Client: The target is a YCII-related domain-containing protein from Allgaiera indica, possibly just one domain of it: MIYVVLFKDNPDAPSDLRRRHMAAHLKFLQANPQIKAAGPLAEAGNPAGGLWLVEADDARDIETLIRRDPFWPSGLRATHRILAWNRVHQGAA

The starting design is a 93-residue minibinder: SEEWEIYKLQGKLFDALRRLLALIRKGGMAAAKSPEGKRLARRIKKTLKKLFRLSDFTADDYKEIFAQAAKNAGVPEAAPYVVDLVDQADAEQ

Backbone model:
Amino acid sequence: MIYVVLFKDNPDAPSDLRRRHMAAHLKFLQANPQIKAAGPLAEAGNPAGGLWLVEADDARDIETLIRRDPFWPSGLRATHRILAWNRVHQGAA
Amino acid sequence: SEEWEIYKLQGKLFDALRRLLALIRKGGMAAAKSPEGKRLARRIKKTLKKLFRLSDFTADDYKEIFAQAAKNAGVPEAAPYVVDLVDQADAEQ
Repeated sequence: MIYVVLFKDNPDAPSDLRRRHMAAHLKFLQANPQIKAAGPLAEAGNPAGGLWLVEADDARDIETLIRRDPFWPSGLRATHRILAWNRVHQGAA
Repeated sequence: SEEWEIYKLQGKLFDALRRLLALIRKGGMAAAKSPEGKRLARRIKKTLKKLFRLSDFTADDYKEIFAQAAKNAGVPEAAPYVVDLVDQADAEQ
């Protein structure tokens, strides 16, 4: 099953928090290949949190991944949503 | 800001790395010497040089990430090669 994980960032987080934890975050992503895609979101040029695409059998496995991501215990993320994604269409690669 | 430039460069870096590893998976280590393999390696090194100037990441951070990416791509034998690209980029800056 593919899940979409949406993160909202903590508006009170220090402005350098993402930069300080980014190396550990990228190492975490590489160590967890079930996370098929990840990256920051922007809305009208402004930071708007982050997105993962995750292959998992159970949303509880995704909860575990989130807690192990340095971006979570650091306080960068305020909230997350885990959404099951039924992909009806996929364009050509 | 400089953070968005870093994100764009990281996206370009990992896209080029993924494509190089896919090329090697299909055609073996000889494919790294092909025109496409050489072009991807050059793009990786050029992008790393920019990232070394703009971010707090060390060469050791990228080497760890690149080695794991080769394993995840199913071509662990390519890990020394892609790790060496990091060392080359570091030496050339």

Where do they meet?

Consultant: Mainly along a helical stretch of the target carrying Arg18, Arg19, Met22, Ala23, Leu26, Lys27 and Gln30, with Pro33 in a loop and Pro40, Leu41 and Ala42 on a strand. The binder covers this site with helices 1 and 4 and the loop holding its residues 56 and 57. All structures and outcomes here are computed, with no experimental confirmation. Each mutant is built on the baseline, the best design so far, and compared with it.

Client: In binder helix 4, Asp61 lies against the target's Lys27 and forms a salt bridge with it. What does Asp61Glu do?

Consultant: It brings a large predicted loss, and the binder can no longer be placed reliably. The charge is unchanged, so the extra methylene may push the carboxylate out of position.

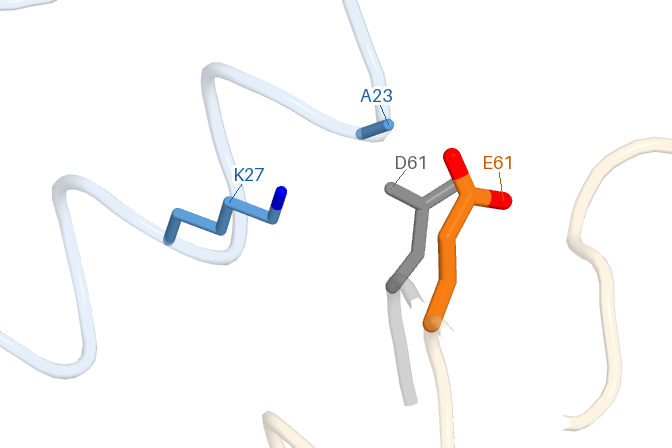
Asp61Glu near target Ala23 and Lys27, with the old side chain gray, the new one orange and target residues blue. Only one of the repeated predictions is pictured each time, with dashes for its possible hydrogen bonds; only those that persist from model to model count as bonds in the text.

Client: In the binder's loop, Asp56 pairs with the charge of target Arg19, and Phe57 rests on Met22, Ala23 and Leu26. How about Asp56Asn/Phe57Tyr?

Consultant: The pair is expected to hurt, and leaves the binding geometry uncertain. Asparagine gives up the charge while tyrosine brings a hydroxyl to a nonpolar patch, so either could be responsible.

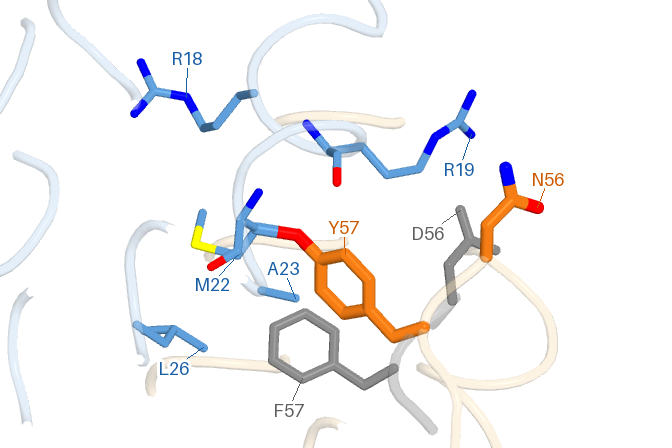
Asp56Asn/Phe57Tyr beside target Arg18, Arg19, Met22, Ala23 and Leu26.

Client: Gln10, in binder helix 1, only grazes target Met22 and Leu26, where Phe57 also sits. And Gln10Arg/Phe57His?

Consultant: That is predicted to be very harmful, with no dependable docking. Both put polar groups by hydrophobic residues, and arginine adds positive charge near an already basic helix. Their shares can't be separated.

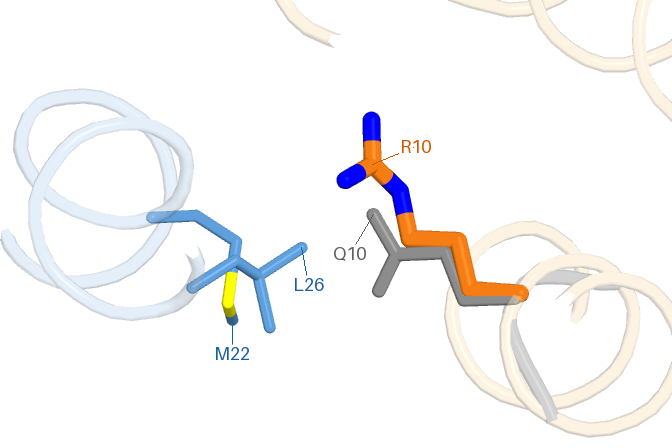
Gln10Arg, overlaid on the earlier design's pose, with target Met22 and Leu26.

Client: Gln68, in binder helix 4, leans on the target's Gln30. What happens with Gln68Lys?

Consultant: A large predicted loss follows, and the complex becomes uncertain. A positive charge may be unwelcome one helical turn from the target's Lys27.

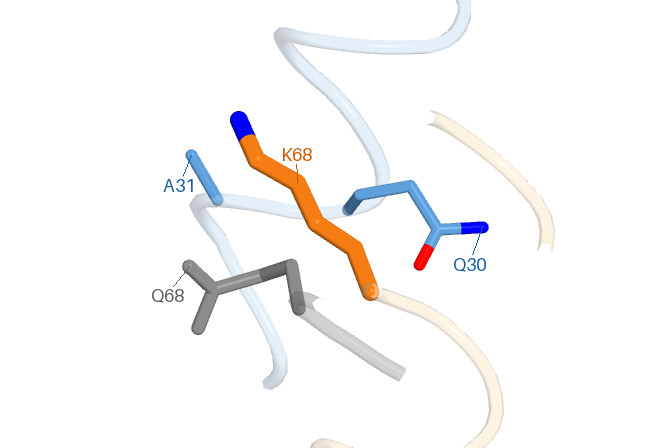
Gln68Lys next to target Gln30 and Ala31.

Client: Take Phe57Tyr alone, changing the ring that covers target Met22, Ala23 and Leu26.

Consultant: It is predicted to be harmful, again without a trustworthy placement. So tyrosine needs no help from Asp56Asn to cause a loss. The patch probably has little room for extra bulk and no good partner for a hydroxyl.

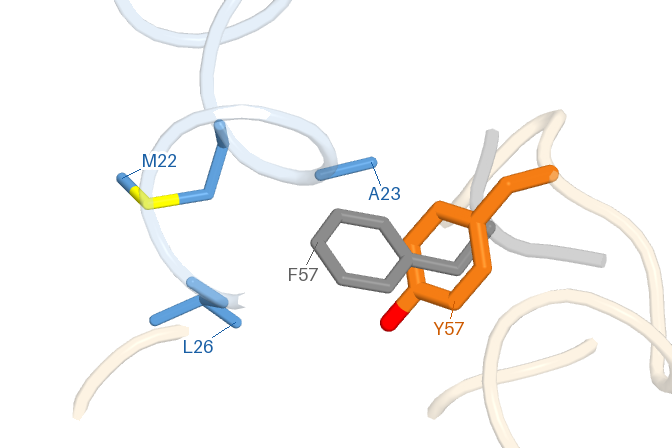
Phe57Tyr, overlaid on the earlier design's pose, with target Met22, Ala23 and Leu26.

Client: Asn72, in binder helix 4, hydrogen-bonds to the backbone of target Gln30 and touches Pro33. What about Asn72Ala?

Consultant: Expect it to hurt, with the binder's position left in doubt. Alanine's side chain cannot hydrogen-bond, so this edge of the interface likely loses an anchor.

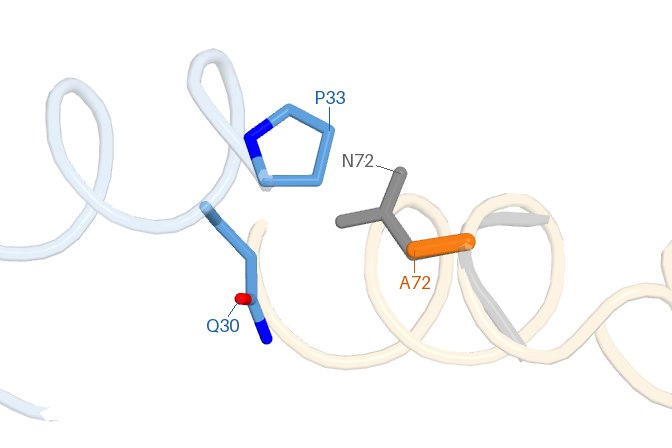
Asn72Ala, overlaid on the earlier design's pose, with target Gln30 and Pro33.

Client: Glu64Gln/Asn72Asp changes that same binder asparagine, plus a helix 4 glutamate that lies along target Lys27 in a salt bridge. The result?

Consultant: A large predicted loss, with no reliable complex. Glutamine removes the charge facing Lys27, and aspartate cannot donate a hydrogen bond to a backbone carbonyl. Either or both could matter.

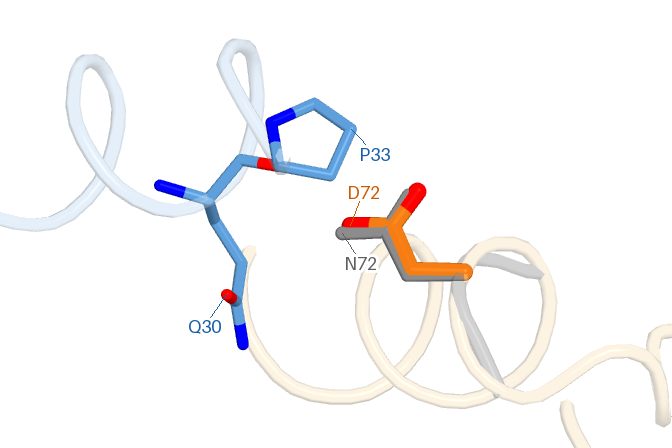
Asn72Asp, overlaid on the earlier design's pose, with target Gln30 and Pro33.

Client: Glu3, early in binder helix 1, has no consistent contact with the target. Does Glu3Asn matter?

Consultant: It is expected to hurt, and the docking becomes unclear. The contacts don't explain this. Possibly the negative charge attracts the target's arginines from a distance, or steadies the start of the helix.

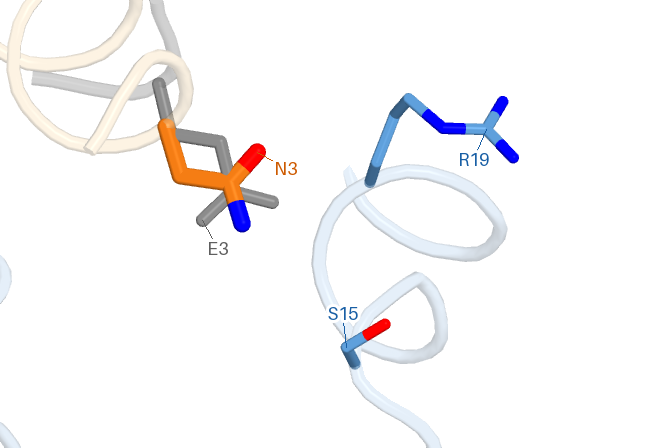
Glu3Asn with target Ser15 and Arg19.

Client: What about Gln10Leu, at the binder position that just brushes target Met22 and Leu26?

Consultant: It gives a predicted gain and becomes the baseline. Leu10 itself only skims Leu26, while the binder's Asp56 now rests against Arg19 and its Asn72 slips off Pro33. Direct contact explains little, but leucine favors helices and may suit these nonpolar surroundings better.

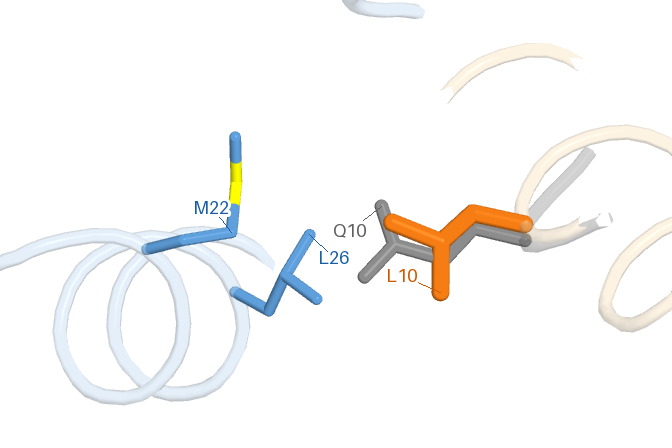
Gln10Leu beside target Met22 and Leu26.

Client: Gln88, in binder helix 5, makes no lasting contact with the target. And Gln88Glu?

Consultant: It is predicted to be harmless but no better, so it isn't kept. The glutamate also stays clear of the target, presumably too far off for its charge to count.

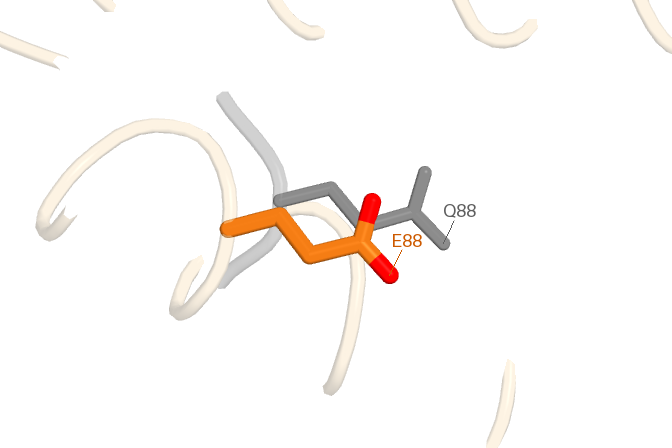
Gln88Glu, with no target residue close enough to draw.

Client: Trp4, in binder helix 1, covers target Pro40, Leu41 and Ala42, while Glu64 pairs with Lys27. How does Trp4Leu/Glu64Ser fare?

Consultant: The result is a predicted loss. Leu4 only grazes the target's Gly45, and Ser64 hardly reaches Lys27. Strand packing and a salt bridge disappear together, so this mutant can't show which matters.

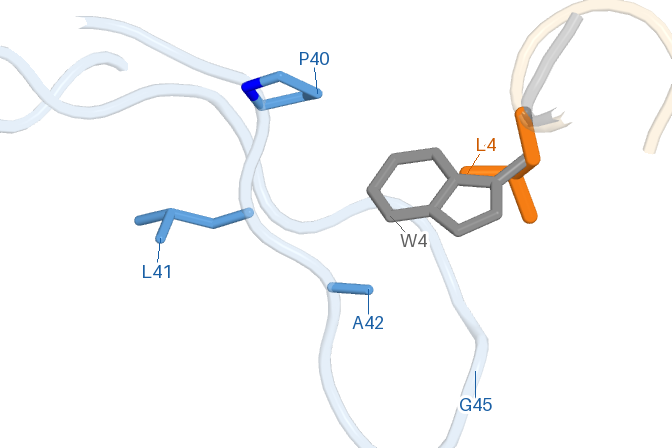
Trp4Leu with target Pro40, Leu41, Ala42 and Gly45.

Client: Asp90, in binder helix 5, has no regular target partner. What does reversing its charge with Asp90Lys do?

Consultant: The prediction is essentially unchanged, and the baseline stays. Lysine finds no partner either, which suggests that charge matters little here.

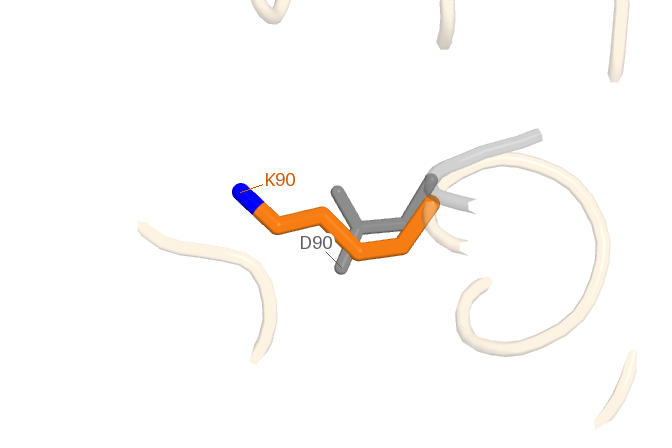
Asp90Lys, with no target residue near enough to show.

Client: Ile65, in binder helix 4, sits against target Leu26 and Gln30, with a backbone hydrogen bond to Gln30. What of Ile65His?

Consultant: It is expected to hurt badly, and no convincing arrangement emerges. A flat, polar ring probably fits poorly where a branched hydrocarbon meets Leu26.

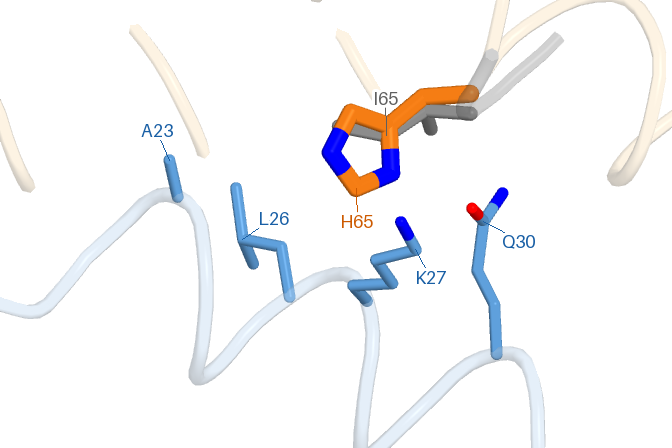
Ile65His among target Ala23, Leu26, Lys27 and Gln30.

Client: Asp56Trp/Asp90Phe replaces the loop aspartate that touches and salt-bridges target Arg19, along with the noncontacting one in helix 5. What happens?

Consultant: A large predicted gain makes this the baseline, with both mutations carried forward. Trp56 lies against Arg19 and Met22, while Phe90 has no stable target contact. An indole can cover both an arginine and a methionine, which may outweigh an exposed salt bridge. That points to Trp56, though neither mutation is tested alone.

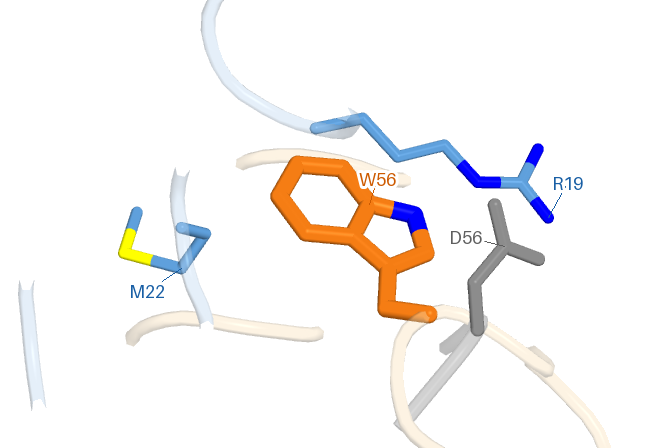
Asp56Trp against target Arg19 and Met22.

Client: Glu2, at the start of binder helix 1, lightly touches target Arg19. And Glu2Asn?

Consultant: It is predicted to be neutral and isn't adopted. Asn2 loses that faint contact, which apparently contributes little.

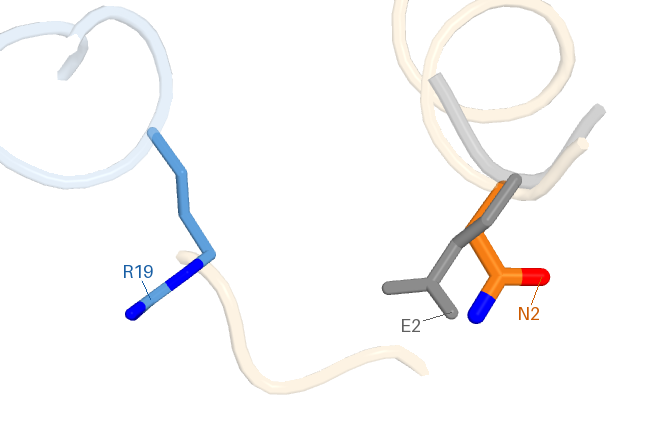
Glu2Asn near target Arg19.

Client: What about Trp4Leu by itself, removing the binder's ring from target Pro40, Leu41 and Ala42?

Consultant: It is predicted to be harmless, with no gain, so Trp4 stays. Leu4 makes no persistent contact, while the binder's Trp56 picks up Arg18. The strand packing seems dispensable here. That casts suspicion on Glu64Ser in the earlier pair, although Trp56, absent then, could be compensating now.

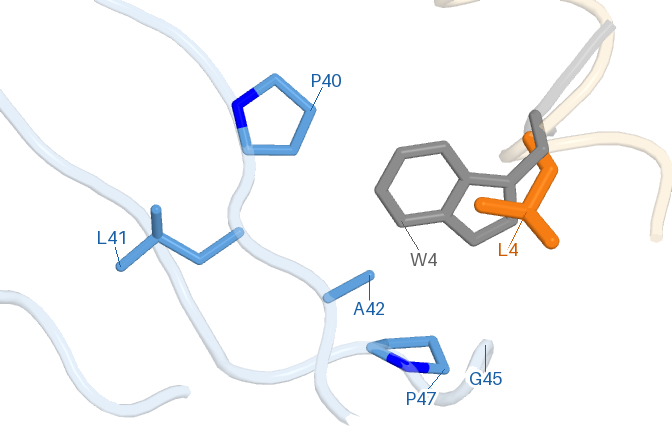
Trp4Leu with target Pro40, Leu41, Ala42, Gly45 and Pro47.

Client: The binder's Asn72 still hydrogen-bonds to the backbone of target Gln30. How does Asn72His do?

Consultant: It yields a predicted loss. His72 touches Ala31 and Pro33, and the binder's Leu10 settles onto Leu26, but the hydrogen bonds to Gln30 from both position 72 and the Ile65 backbone vanish. As with alanine, losing the well-placed amide is the likely cost, and extra packing doesn't repay it.

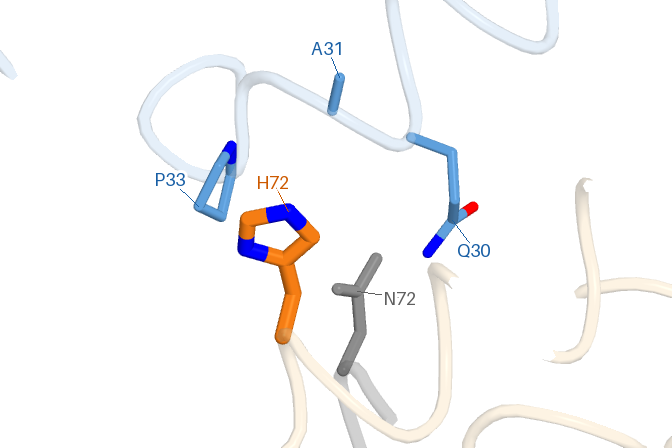
Asn72His beside target Gln30, Ala31 and Pro33.

Client: And Phe57Val, in the binder's loop over target Met22, Ala23 and Leu26?

Consultant: It is predicted to be helpful and becomes the baseline. Val57 keeps Met22 and Ala23 but lets go of Leu26. Elsewhere in the binder, Leu10 now packs against Leu26, Trp56 reaches Arg18 and Asp61 meets Ala23, though Ile65 loses its backbone hydrogen bond to Gln30. A smaller nonpolar side chain may let its neighbors settle closer, which fits tyrosine's poor showing.

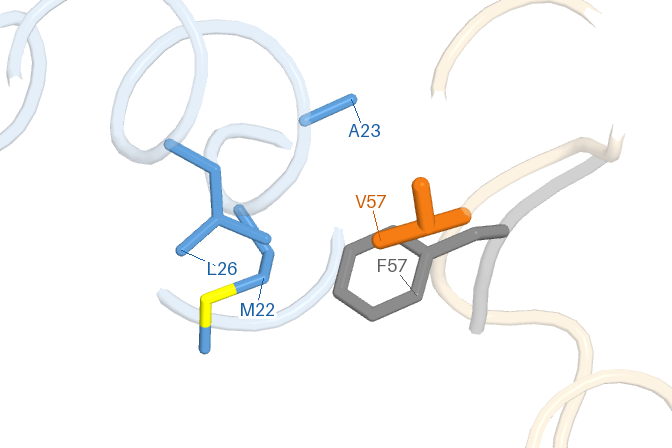
Phe57Val with target Met22, Ala23 and Leu26.

Client: Which design is best overall?

Consultant: The one carrying Gln10Leu/Asp56Trp/Phe57Val/Asp90Phe, which has a confidently modelled interface and a large predicted gain over the start: SEEWEIYKLLGKLFDALRRLLALIRKGGMAAAKSPEGKRLARRIKKTLKKLFRLSWVTADDYKEIFAQAAKNAGVPEAAPYVVDLVDQAFAEQ

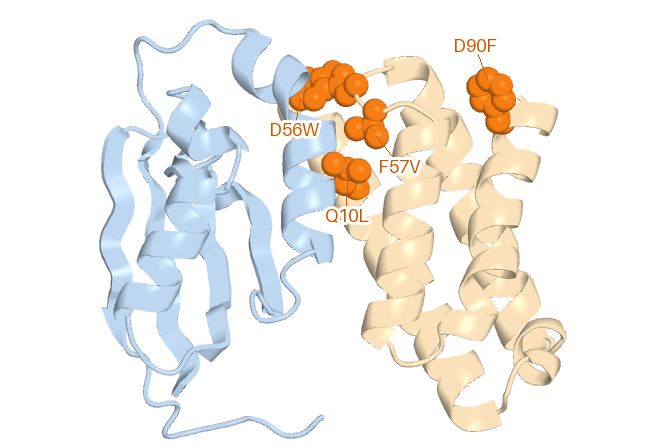
The final complex, with the target pale blue, the binder pale orange and the side chains that differ from the start as orange spheres.

Client: So what does this target want from a binder?

Consultant: The predictions favor a nonpolar center with precisely placed polar groups around it. In the center, they favor leucine at binder position 10 and isoleucine at 65 against target Leu26, and a compact valine at 57 on Met22 and Ala23. Tryptophan at 56, spanning Arg18, Arg19 and Met22, is the likeliest source of the biggest gain. Binder Tyr7, on Arg18, Met22 and Pro40, and Phe14, on Leu26, also belong to the interface but are never varied.

Around that center, they favor the short Asp61 and probably an acidic Glu64 facing target Lys27, with the neutral amides Gln68 and Asn72 at Gln30. Binder Glu3, which forms a salt bridge with Arg18 in the final model, also looks worth keeping. Binder positions 2, 88 and 90 tolerate the changes tried, as does position 4 with Trp56 present.

The predictions argue against polar rings at binder positions 57 and 65, positive charge at 68, a longer acid at 61, and giving up the hydrogen bond from Asn72 to the target's backbone.